Scientist: Which surface of the target does this nanobody cover?

Colleague: A patch of helices and neighboring loops and strands on bacterial xanthine phosphoribosyltransferase, mixing charged and hydrophobic side chains.

Scientist: The target sequence is: MYQYTELTSAYGPLVRRIEAEATVIGDQILKIDHFLNHRIEPGFITEMGRELARRLSGYQPNLILTAEASGIAPGLVVAQALNVPLVYAKKYSPQVESPALSRIIPSPTKGGETRLVLSQRYLPASARVVIVDDFLSNGRTAVALVEMAREAGTDVLCAGFIVEKRFKRGHEAIESLGVPVATLAQVEGLENGRAILNQPS

The starting nanobody is: EVQLVESGGGLVQPGRSLTLSCAASGFESSILYRGWYRQAPGKQRELVAAINDSATYDADSVKGRFTISRDNAKNSIYLQMNSLRPEDTALYYCAAYSRRNDIARQYWGQGTQVTVSS

How should I read the comparisons?

Colleague: Structures and binding effects are computed, not measured, and reflect a prediction model's judgment of the interface. Each mutant is compared with the working design, the best so far. Substitutions are always in the nanobody, and numbering is sequential along each chain, without an antibody scheme.

Scientist: What does Y57->F + R99->E do?

Colleague: Y57 in CDR2 rests on target A173, while R99 in CDR3 forms a salt bridge with target D155 and a hydrogen bond to the V156 backbone. The mutant ranks far lower and cannot be placed reliably. Glutamate may repel D155, though the two effects aren't separated.

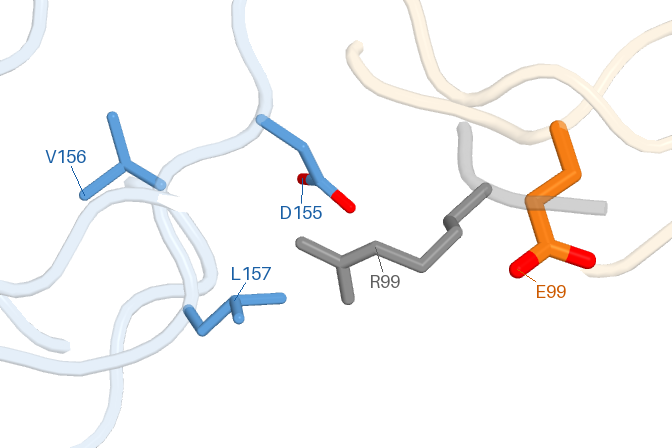
R99->E overlaid on the starting pose near target D155 and V156, with the old side chain gray, the new one orange and target residues blue. These views use one predicted model apiece and draw its polar contacts as dashes; the discussion ignores those that don't recur across predictions.

Scientist: And Y97->V?

Colleague: Y97 in CDR3 lies against target R150 and hydrogen-bonds to it. Valine is strongly disfavored by the calculation. No dependable pose emerges, plausibly because valine lacks both the reach and the hydroxyl.

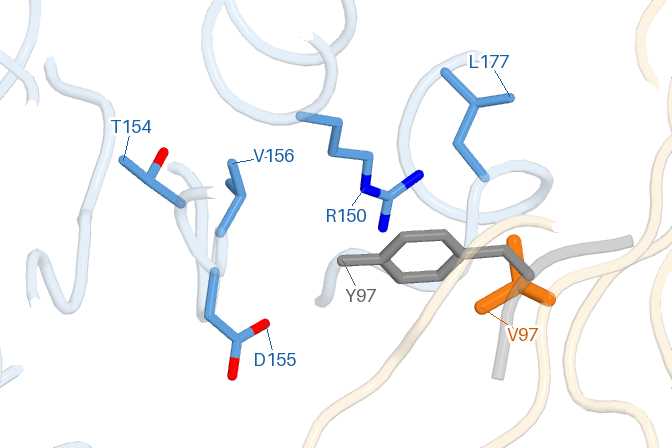
Y97->V overlaid on the starting pose near target R150 and D155.

Scientist: What about E28->T + A104->G?

Colleague: E28 in CDR1 has no stable target contact, and A104 in CDR3 sits against target D155. This mutant is expected to be a much stronger binder and becomes the working design. T28 still has no steady partner, and G104 only grazes D155. Nanobody Y37 gains packing with target E147, and Y57 with target R169 and E172, while nanobody D60 loses its salt bridge to target R140. Glycine may let the nanobody settle differently, but neither substitution can be credited alone.

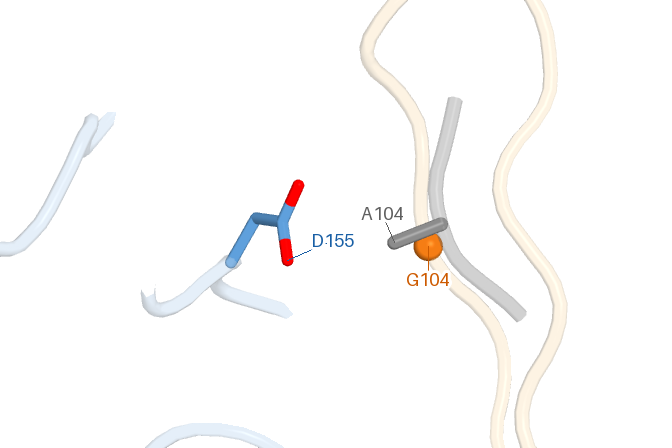
A104->G beside target D155.

Scientist: How does Y97->W fare?

Colleague: Y97 now leans on target R150 and hydrogen-bonds to D155. Tryptophan ranks far worse, with no trustworthy placement. An aromatic ring alone seems insufficient, so tyrosine's shape and hydroxyl probably matter.

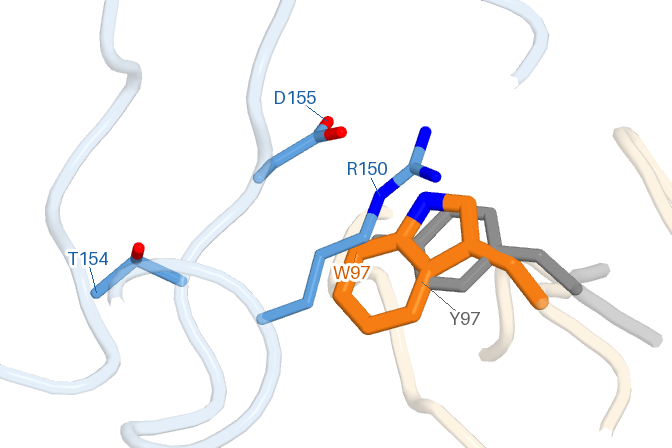
Y97->W near target R150, T154 and D155.

Scientist: And Q106->N?

Colleague: Q106 in CDR3 just brushes target R150. The mutant ranks much lower. N106 lightly touches target R150 and E151, and nanobody D60 regains target R140, but nanobody Y57, D58 and D60 all lose target R169. The local contacts don't explain so large a drop.

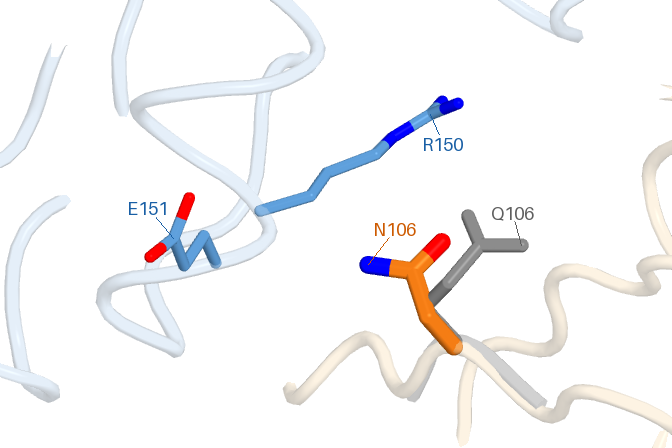
Q106->N beside target R150 and E151.

Scientist: What happens with N52->Q + D58->W?

Colleague: Both are in CDR2. N52 hydrogen-bonds to the backbone of target E175 and S176 and nestles against S176. D58 holds target R169 through a salt bridge and a backbone hydrogen bond. The pair is heavily disfavored, and its pose is uncertain. Glutamine may be too long, and tryptophan removes a complementary charge. Either could be responsible.

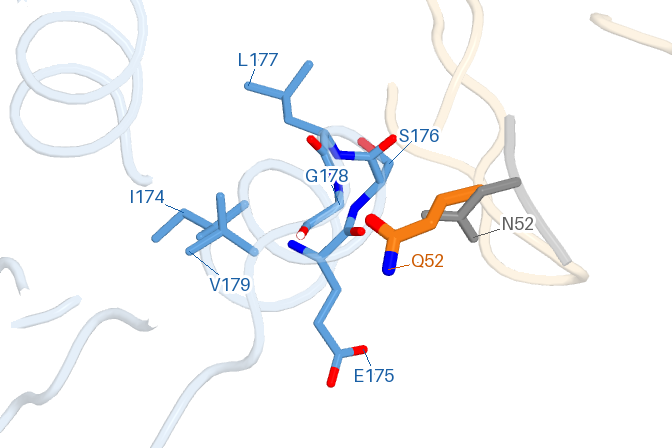
N52->Q overlaid on the working design's pose near target E175 and S176.

Scientist: And A50->F + N52->D?

Colleague: A50 in CDR2 touches target S176, beside N52's bonds to the target backbone. This is expected to be a far weaker binder, with no reliable pose. Phenylalanine may crowd S176, while aspartate cannot donate hydrogen bonds to backbone carbonyls.

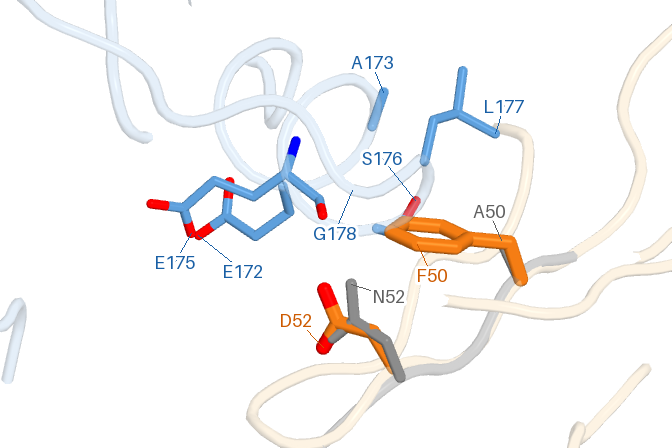
A50->F + N52->D overlaid on the working design's pose near target E175, S176 and L177.

Scientist: What about N52->S + Q106->W?

Colleague: N52 holds the backbone of target E175 and S176, and Q106 skims target R150. Together the substitutions rank far worse. S52 keeps the E175 bond and S176 packing, W106 lies against target E147 and R150, and nanobody A55 meets E175 and S176. However, nanobody L47 loses target L177, and Y57 loses target R169 and E172. The bulky tryptophan may shift the nanobody, though this pair alone can't establish that.

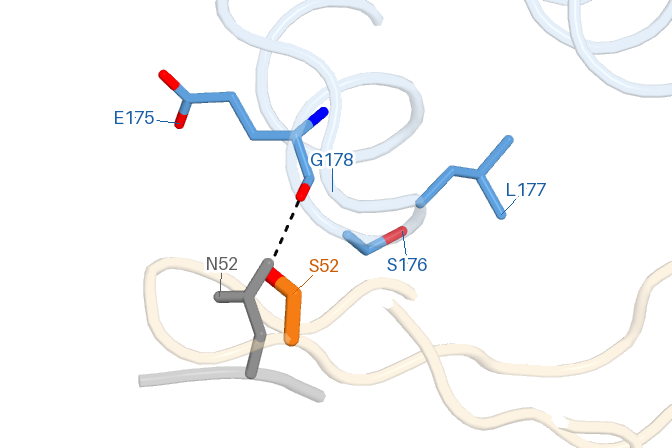
N52->S near target E175, S176 and L177.

Scientist: And Y33->V + T56->D?

Colleague: Y33 in CDR1 covers target S176 and L177, and T56 in CDR2 grazes target E172. The calculation strongly disfavors the mutant. V33 keeps both partners, while D56 has no steady one. Despite new contacts from nanobody Y57 and G104, framework Y37 and L47 lose target E147 and L177, respectively. A smaller side chain at 33 or an acid near E172 might unsettle the fit.

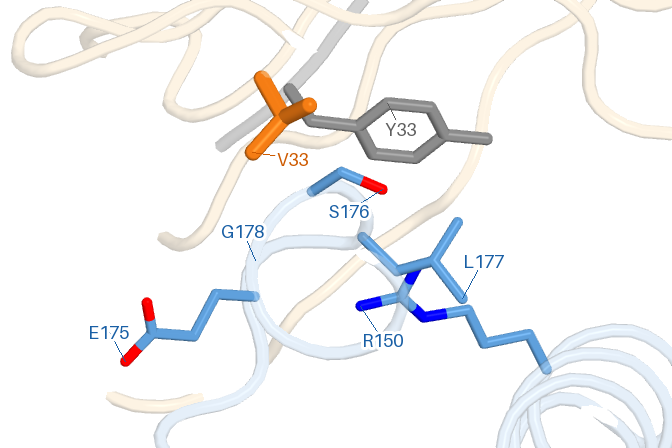
Y33->V near target S176 and L177.

Scientist: How about Y33->E + Y97->I?

Colleague: Y33 contacts target S176 and L177, and Y97 contacts target R150 and D155. The mutant ranks far lower, without a convincing pose. A charge beside hydrophobic L177, or the missing hydroxyl at 97, could account for it.

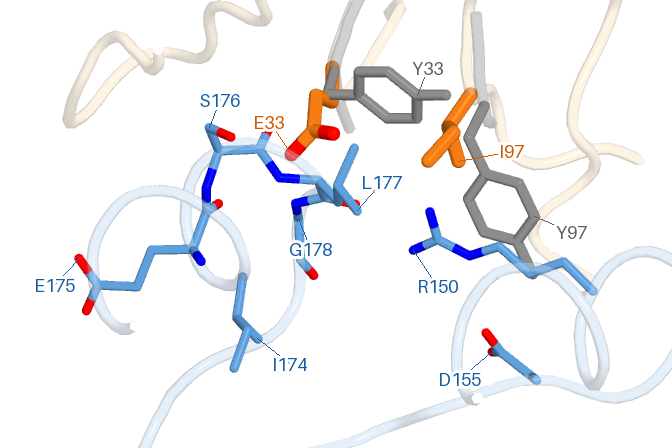
Y33->E + Y97->I overlaid on the working design's pose near target R150, D155 and L177.

Scientist: And Y57->E + Y97->D?

Colleague: Y57 spans target R169, E172 and A173, while Y97 links target R150 and D155. A much weaker binder is expected, and its placement is unresolved. Although both acids have arginines nearby, they sacrifice ring packing and may repel target E172 and D155.

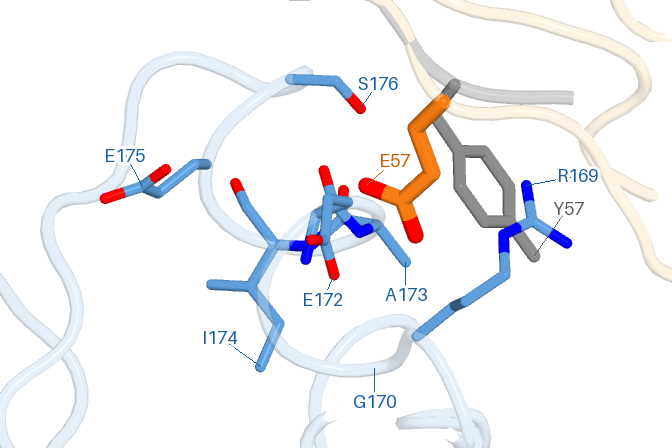
Y57->E overlaid on the working design's pose near target R169, E172 and A173.

Scientist: What does N52->S do alone?

Colleague: It replaces the asparagine bonded to the backbone of target E175 and S176. This mutant ranks higher and becomes the working design. S52 retains the E175 bond and S176 packing. Nanobody S54 and A55 now reach E175, and A55 also meets target E172, although nanobody Y57, D58 and D60 lose contacts with target R169. The shorter side chain probably lets CDR2 approach the helix. This also points to Q106->W as the liability in the earlier pair.

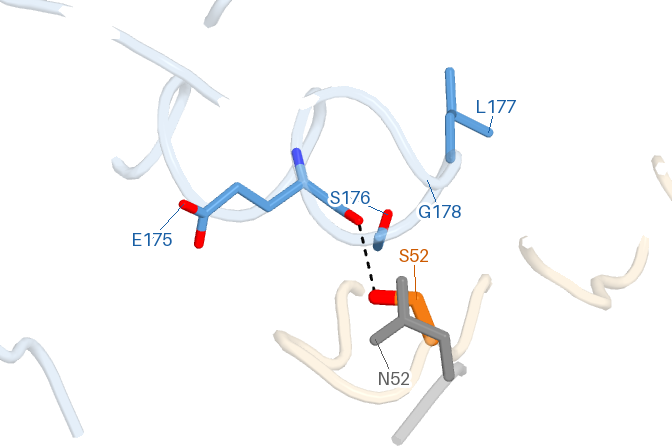
N52->S beside target E175 and S176.

Scientist: And R99->K?

Colleague: R99 pairs with target D155 and bonds to the V156 backbone. Lysine ranks about the same, so the working design keeps arginine. K99 preserves the salt bridge but not the backbone bond. The contacts with target R169 return, while nanobody D102 loses its salt bridge to target R128. Positive charge appears to be the main need here.

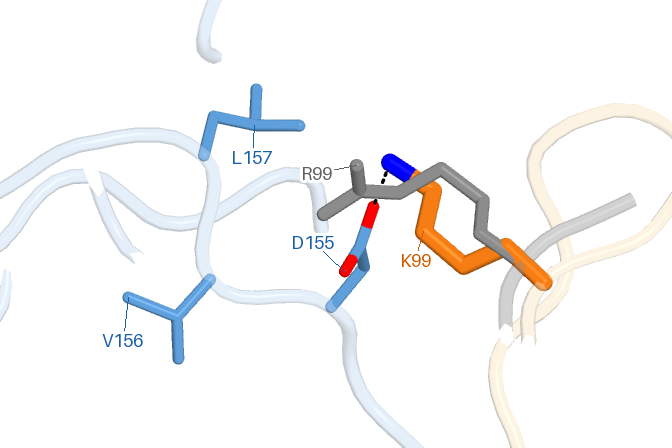
R99->K near target D155 and V156.

Scientist: What about A50->I?

Colleague: A50's methyl group meets target S176. Isoleucine ranks much worse and yields no dependable pose. Space is probably tight, consistent with the phenylalanine pair.

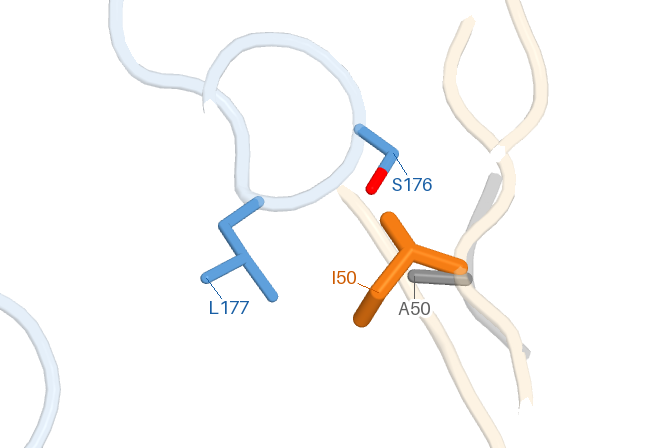
A50->I overlaid on the working design's pose near target S176 and L177.

Scientist: And S52->R?

Colleague: S52 bonds to the target's E175 backbone and touches S176. Arginine is strongly disfavored, with no credible placement. It is likely too large for this close approach.

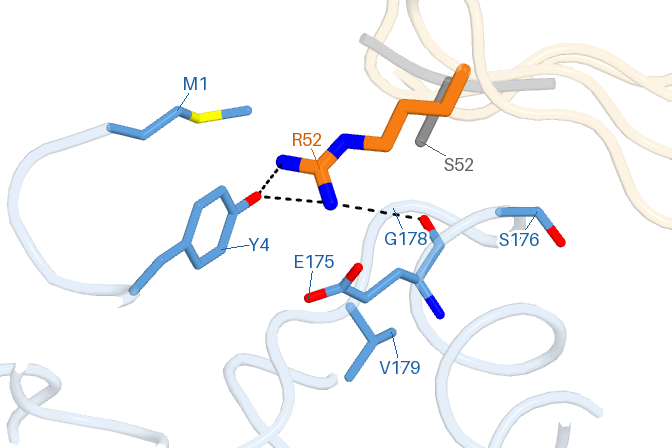
S52->R near target E175, S176 and G178.

Scientist: How does Y97->T compare?

Colleague: Y97 still rests on target R150 and bonds to D155. The mutant is expected to be a far weaker binder, and no reliable pose appears. Threonine has a hydroxyl but probably cannot reach far enough.

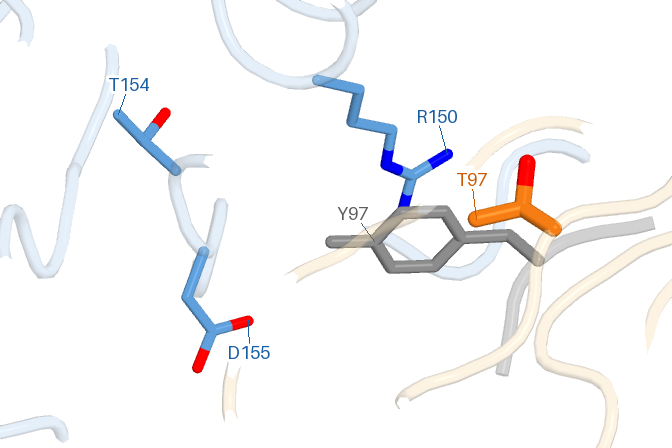
Y97->T near target R150 and D155.

Scientist: And S52->T?

Colleague: Serine supplies that bond to target E175 and the contact with S176. Threonine ranks lower, though less drastically than arginine. It still touches S176 but loses the hydrogen bond. Nanobody S54, A55 and D102 also lose target E175, E172 and R128, respectively. The extra methyl may push the loop outward.

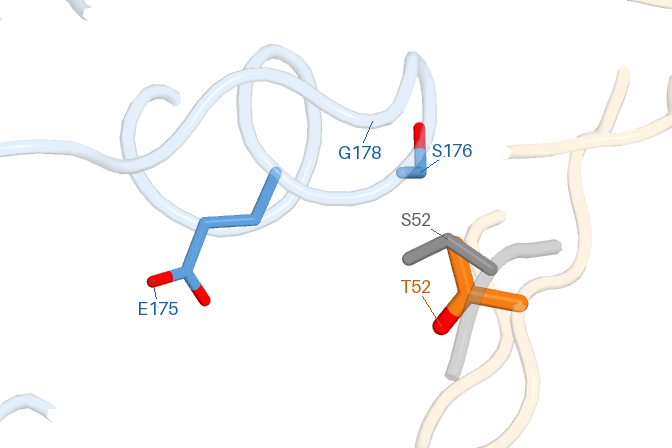
S52->T beside target E175, S176 and G178.

Scientist: Which design ranks best overall?

Colleague: The one carrying E28->T + N52->S + A104->G, which ranks far higher than the start and has a confidently predicted interface: EVQLVESGGGLVQPGRSLTLSCAASGFTSSILYRGWYRQAPGKQRELVAAISDSATYDADSVKGRFTISRDNAKNSIYLQMNSLRPEDTALYYCAAYSRRNDIGRQYWGQGTQVTVSS

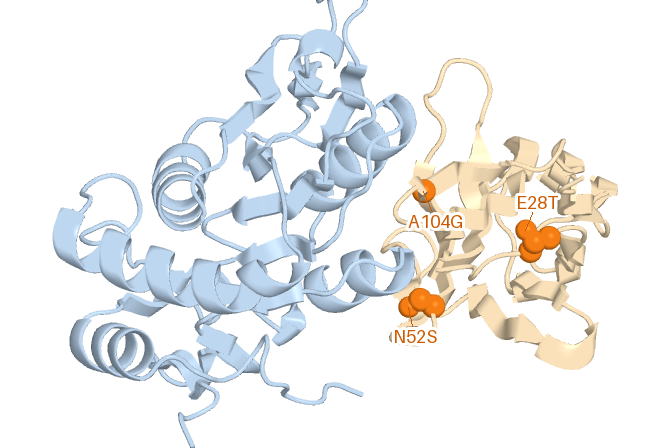
The final complex, with the target pale blue, the nanobody pale orange and side chains differing from the start as orange spheres.

Scientist: So what does this target want from a binder?

Colleague: The predictions favor tyrosine at nanobody 97 against target R150 and D155, and a positive charge at 99 facing D155. Against target E175 and S176, they favor small residues: alanine at 50 and a hydrogen-bonding serine at 52. Glycine at 104 and threonine at 28 are favored as a pair.

Nanobody Y33 and L47 cover target L177, Y57 rests on target A173, and Y37 bonds to target E147, though none of these is substituted alone. The calculations argue against bulk at 50 or 52, replacing Y97, and asparagine or tryptophan in place of Q106. New acids near the target's acidic residues also look unfavorable, but that evidence comes only from paired substitutions.